The target was a response regulator receiver protein from Paenibacillus.

Target sequence: MRIASEQVHNLYDFEVEKDILFFKVNRQGLVSFHGVNYNLKKPMTREQLAKLTQEGTFAAVASNCYVNLQKVISMNEDSVCLGRDATEYKNLPLSKRQLQGLKSRIVATHRISS

Starting minibinder sequence: NNEPAEDFETAEQFELFLELKTENRPTYERYGMSESAFERLAARFILRNRDRSPAAILRAFARELAREIRRRQ

Predicted structure:
Amino acid sequence: MRIASEQVHNLYDFEVEKDILFFKVNRQGLVSFHGVNYNLKKPMTREQLAKLTQEGTFAAVASNCYVNLQKVISMNEDSVCLGRDATEYKNLPLSKRQLQGLKSRIVATHRISS
Amino acid sequence: NNEPAEDFETAEQFELFLELKTENRPTYERYGMSESAFERLAARFILRNRDRSPAAILRAFARELAREIRRRQ
């Protein structure tokens, strides 16, 4: 099925929330997106970043690092496991403080189905 | 689990990757290929063919997918 330009943009935004495990932002606004099997660096405006972070899907674990709460599989002493399941994942190293903050966000959202 | 991920160089490559996933989801699901296996195939193909137009990559990918499906049988 062919998708019109406006519909392609909407599909793109949907796939980011569906596929992206975490992203990091440098001081120049270049965003490093990390999927299970791919990485992408893309410049983004502050408005675009605000849209990504306002919906609650991505949580800041540091000023420059955001984790997709829907992709957390488990957490270890020094990392969070992000992915589709236990066979398709990445480990993201985090500090104990960052992991505790992430745990708090996950507990707060656990009561909300889907 | 920690298999190497492909580094897309441009947003155009990522957009093409998404288009390939959408267009081919019925096919790779029918033949039992996992989304992860498909993603690796598609990302590698896009990067190996980065000097071709997106339209050329789309047309050529159908053969690549068919070959991979046959190899897995």

All structures and outcomes described here were computed, from predicted complexes assessed at their interface, rather than measured.

The first variant changed S to E at position 36, in the binder's second helix, where serine hydrogen-bonded to target N37 and rested against target E88. Predicted affinity decreased. No reliable binding pose emerged, though a longer, acidic side chain may have been unwelcome beside E88.

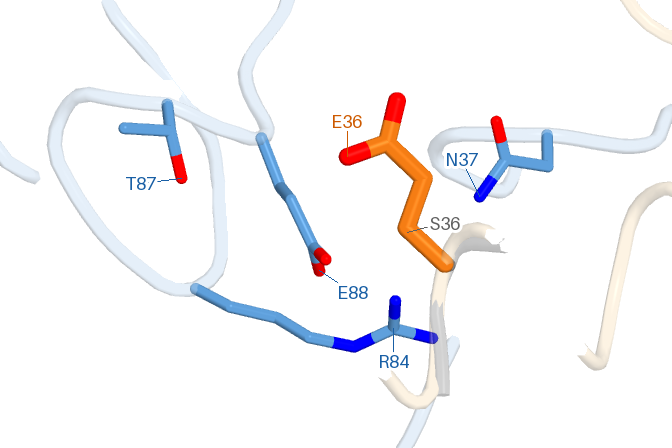
S to E at position 36, with the old side chain gray, the new one orange, and target N37, R84, T87 and E88 blue. Here and below, any dashes link polar atoms that lie close in one sampled model; the text follows the consensus of the predictions, so the two can differ.

Again from the starting design, A to V at position 11 was paired with L to H at position 58. Binder A11, in the first helix, only grazed target L40, and L58, in the third, had no persistent contact. The pair was predicted to be advantageous and became the incumbent, the best design so far. V11 leaned on target K42 while H58 stayed out of the interface, making valine the likelier contributor, although neither edit was isolated.

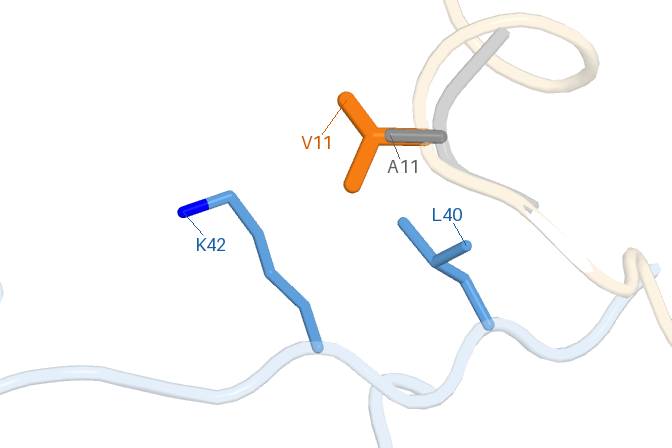
A to V at position 11, beside target L40 and K42.

Next came E to D at position 19 with K to S at position 21, both in the first helix. Binder E19 had no regular partner, whereas K21 formed a salt bridge with target D19. Predicted affinity fell sharply, and the binder could not be placed with confidence. Losing the bridge was a plausible cause, but the shorter acid may have contributed.

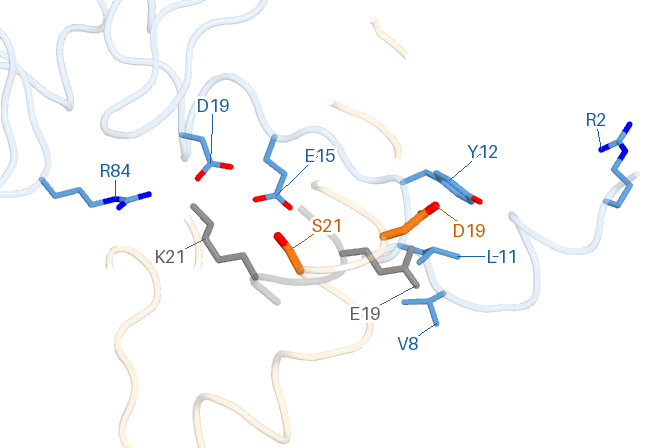
E to D at position 19 and K to S at position 21, with target R2, Y12, D19 and R84.

Binder E39, in the second helix, hydrogen-bonded to target N37 and paired with target R84, while lying near the like charge of target D19. Changing E to A at position 39 was predicted to be severely damaging. There was no convincing pose, suggesting that those polar contacts outweighed any repulsion.

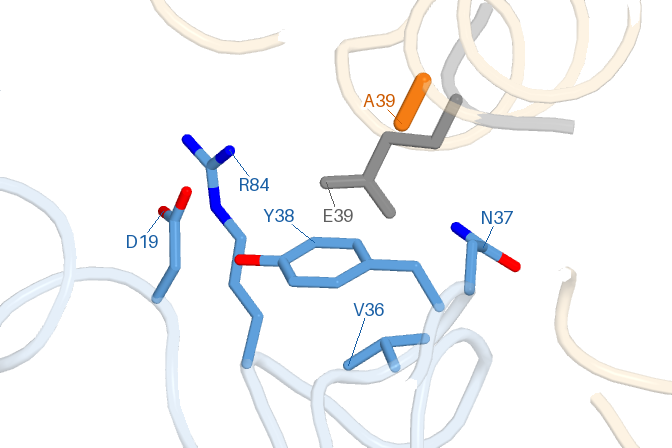
E to A at position 39, among target D19, N37, Y38 and R84.

F to G at position 14 removed a first-helix ring that lay against target Y38 and L40. Predicted affinity increased greatly, and this variant became the incumbent. Glycine hardly reached L40, but binder F8 now did; binder D7 settled against target N39, and V11 traded target K42 for P43. Glycine usually destabilizes helices, so the likely benefit was room for neighboring residues to seat themselves.

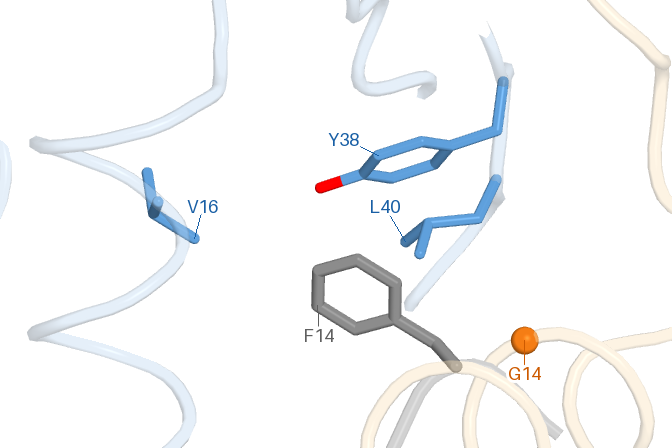
F to G at position 14, facing target V16, Y38 and L40.

In the binder's N-terminal loop, F8 contacted target Y38 and L40 and shared backbone hydrogen bonding with target N39. With F to N at position 8, predicted affinity dropped steeply and no dependable pose remained. A small polar amide probably could not replace the ring on this hydrophobic patch.

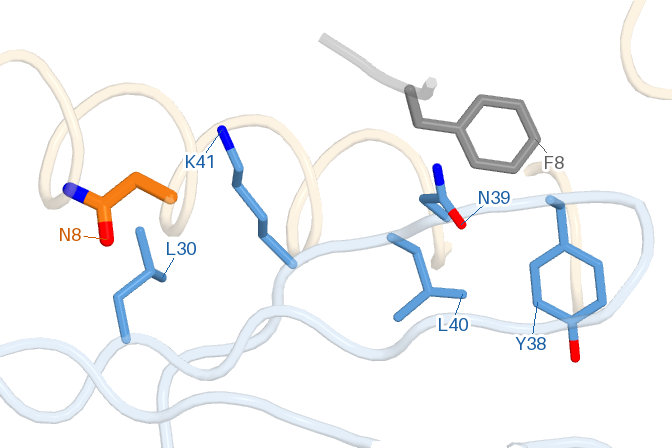
F to N at position 8, overlaid on the earlier pose, with target Y38, N39 and L40.

E to R at position 6 reversed a charge in the same loop, where the backbone hydrogen-bonded to that of target N37 and N39. Predicted affinity increased, and the edit was kept. Those bonds persisted, while binder N2, L18 and T22 gained contacts with target Y89, F14 and Y12, respectively. The arginine side chain had no evident partner, so its own contacts did not explain the gain.

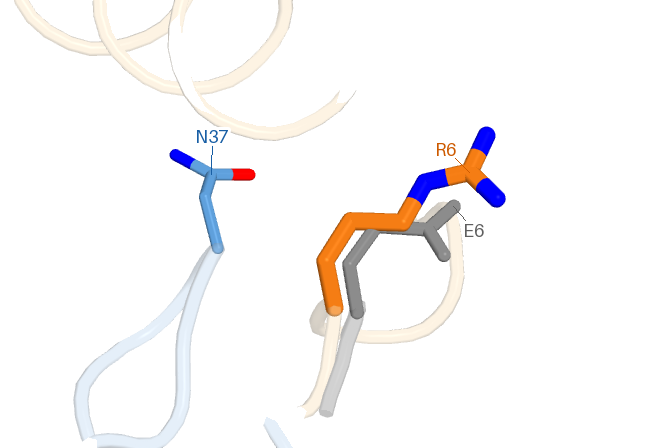
E to R at position 6, next to target N37.

Another variant combined V to E at position 11 with T to R at position 22. Binder V11 touched target K41 and P43; T22 touched target Y12 and hydrogen-bonded to the backbone of target D13. The combination was predicted to be damaging. E11 bridged to target K42 and retained P43, while R22 lay against target F14. The new contacts apparently did not repay those lost, though this comparison could not apportion blame.

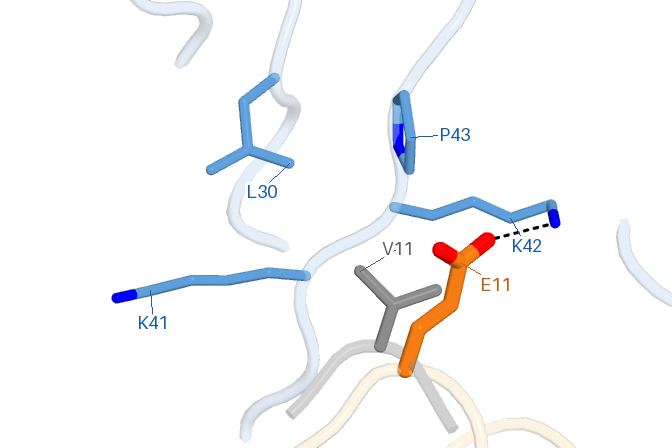
V to E at position 11, with target K41, K42 and P43.

F to K at position 8 came together with E to M at position 35. Binder F8 covered target Y38 and L40, and E35, in the second helix, formed salt bridges with target K18 and R84. A large decrease in predicted affinity followed. The binder shifted, K8 held no lasting contact, and M35 merely brushed R84. Losing either the ring or the charge could have been responsible.

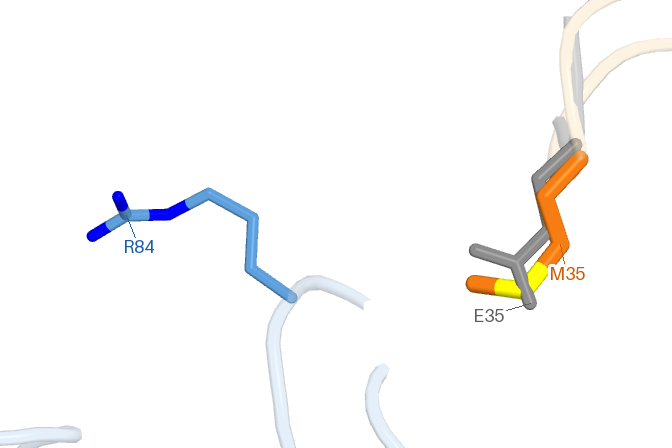
E to M at position 35 near target R84, with the old binder overlaid on the new pose.

F to N at position 8 returned alongside E to L at position 39, replacing both the ring on target Y38 and L40 and the acid that engaged target N37, Y38 and R84. This was predicted to be highly damaging, and gave no trustworthy pose. Asparagine had already been very costly alone, so leucine's share was unclear, although it could not form a salt bridge.

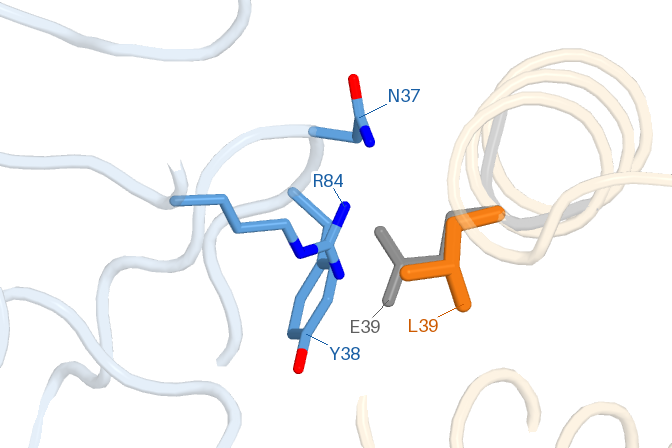
E to L at position 39, overlaid on the earlier pose, with target N37, Y38 and R84.

G to Y at position 14 put a ring where glycine just skimmed target L40. Predicted affinity decreased greatly. Tyrosine contacted target Y12, Y38 and L40 and hydrogen-bonded to Y38, but the binder moved, pulling its D7 and F8 out of their packing against target N39 and L40. As with phenylalanine, bulk here seemed to buy local contacts at the loop's expense.

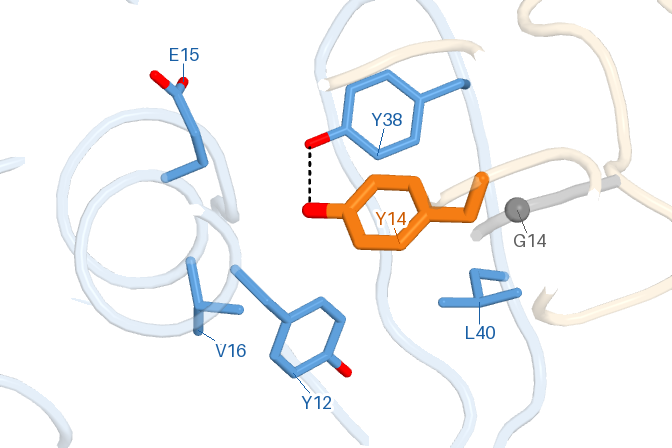
G to Y at position 14, among target Y12, Y38 and L40.

E to Y at position 39 exchanged the acid that bonded to target N37 and R84 for an aromatic ring. The predicted loss of affinity was large. In a displaced pose, tyrosine retained only the contact with target Y38. Taken with alanine, this suggested that the site needed the carboxylate's chemistry more than side-chain volume.

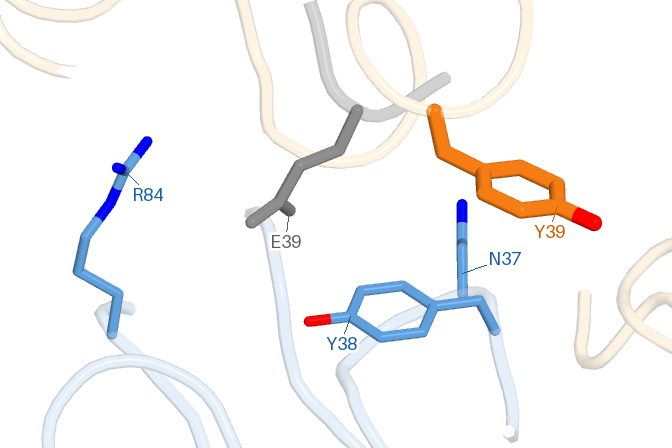
E to Y at position 39, beside target N37, Y38 and R84.

Binder L18, in the first helix, nestled against target Y12, F14 and L40. L to Y at position 18 was predicted to be damaging. Tyrosine added hydrogen bonds to target D19 and Y38 but left target F14, and binder T22 lost its hold on target Y12 and D13. The larger ring may have disturbed the fit of the next helical turn.

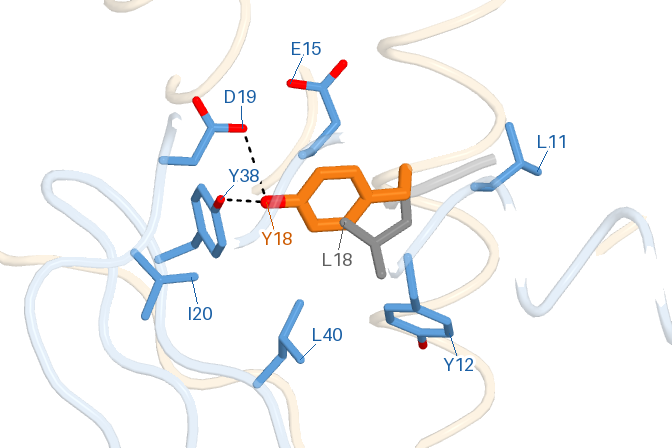
L to Y at position 18, with target Y12, D19, Y38 and L40.

V to E at position 11 was then made alone, replacing the valine against target K41 and P43. Predicted affinity decreased. The salt bridge to target K42 formed again, but binder D7, F8 and L18 lost packing against target N39, L40 and F14, respectively. A compact nonpolar residue apparently supported the surrounding interface better than this ion pair.

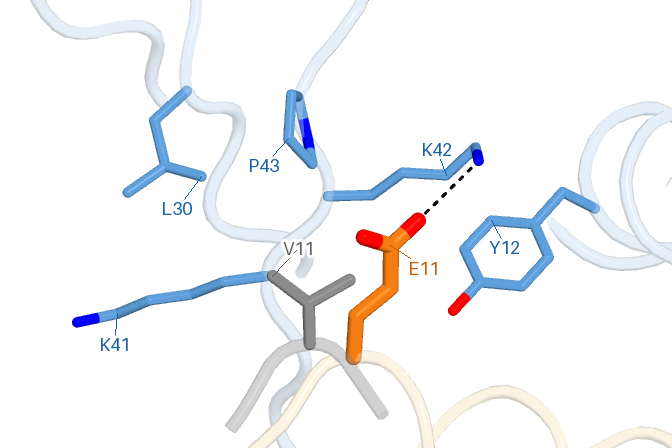
V to E at position 11, with target Y12, L30, K41, K42 and P43.

R to Q at position 6 was coupled with V to E at position 11, altering the residue backbone-bonded to target N37 and N39 and the one touching target K41 and P43. Predicted affinity fell steeply. Q6 preserved the backbone bonds and E11 paired with target K42, while binder T22 lost target Y12 and D13. The drop exceeded that for E11 alone, again suggesting a preference for arginine that its direct contacts did not explain.

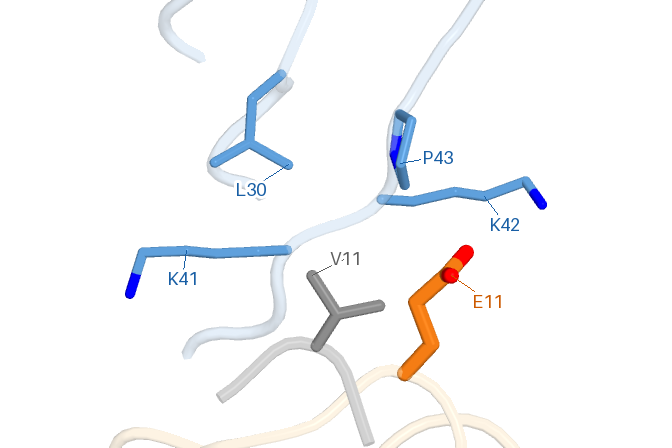
V to E at position 11, near target L30, K41, K42 and P43.

E to W at position 3 altered a loop residue with no consistent target contact. It was predicted to be tolerated, without clear gain, so the incumbent stayed. Tryptophan only brushed target V36 and N37, probably too lightly to matter.

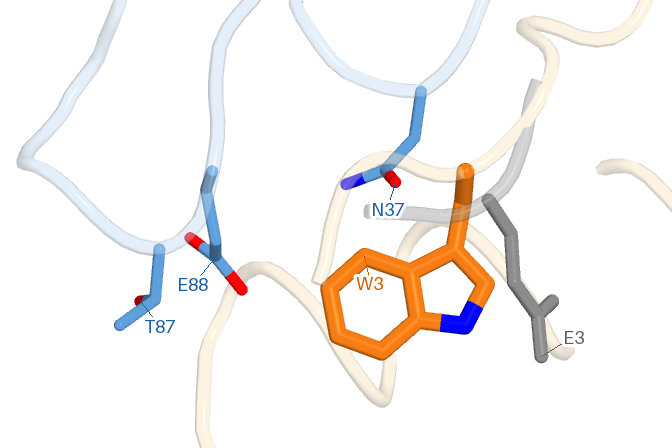
E to W at position 3, with target N37, T87 and E88.

K to R at position 21 conserved the positive charge that paired with target D19 and lay near target R84. Predicted affinity was essentially unchanged, and the edit was not kept. Arginine maintained the bridge and hydrogen-bonded to target Y38, but binder E35 and E39 lost bridges to target K18 and R84, respectively, perhaps cancelling the benefit.

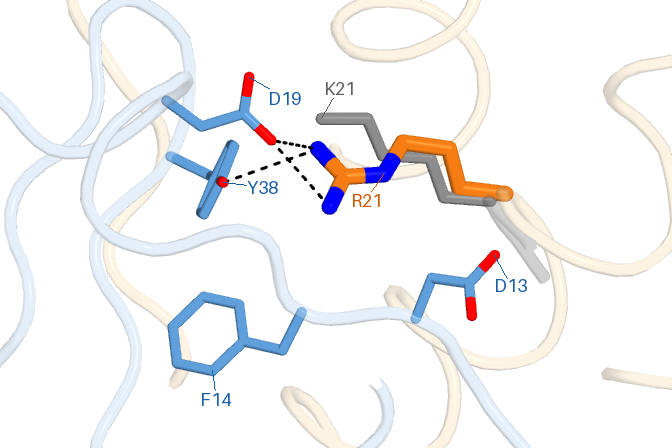
K to R at position 21, beside target D13, F14, D19 and Y38.

The best design overall carried E to R at position 6, A to V at position 11, F to G at position 14 and L to H at position 58. Its interface was modelled with confidence, and its predicted affinity was far above that of the start.

Final sequence: NNEPARDFETVEQGELFLELKTENRPTYERYGMSESAFERLAARFILRNRDRSPAAIHRAFARELAREIRRRQ

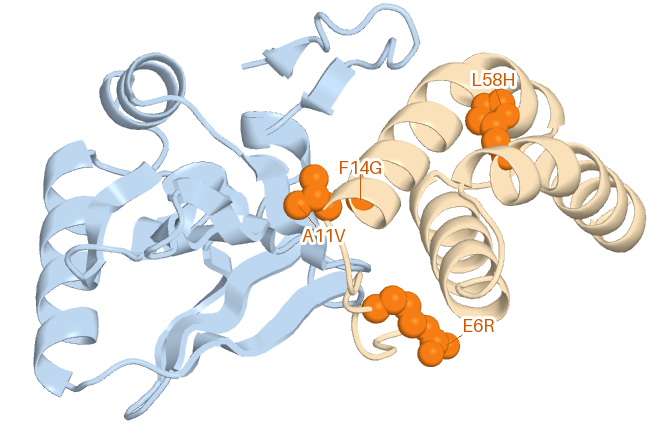
The final complex, with the target pale blue, the binder pale orange and the side chains that differ from the start as orange spheres.

The predictions favored a binder whose loop paired its backbone, at positions 6 and 8, with target N37 and N39, with arginine preferred at 6 and phenylalanine at 8 covering target Y38 and L40. Along the first helix they favored compact nonpolar valine at 11, glycine rather than an aromatic ring at 14, leucine at 18, and lysine or arginine at 21 facing target D19. Binder T22 extended the interface to target Y12 and D13, though it was never edited alone. In the second helix, they favored small polar serine at 36 and especially glutamate at 39 for target N37 and R84, with less direct support for the acid at 35.

The substitutions to avoid, by these predictions, were polar residues at 8, acids at 11 or 36, large rings at 14 or 18, and removal of the carboxylate at 39. Several of these added contacts locally while costing others nearby, and the modelled interface did better with side chains that left their neighbors room to fit.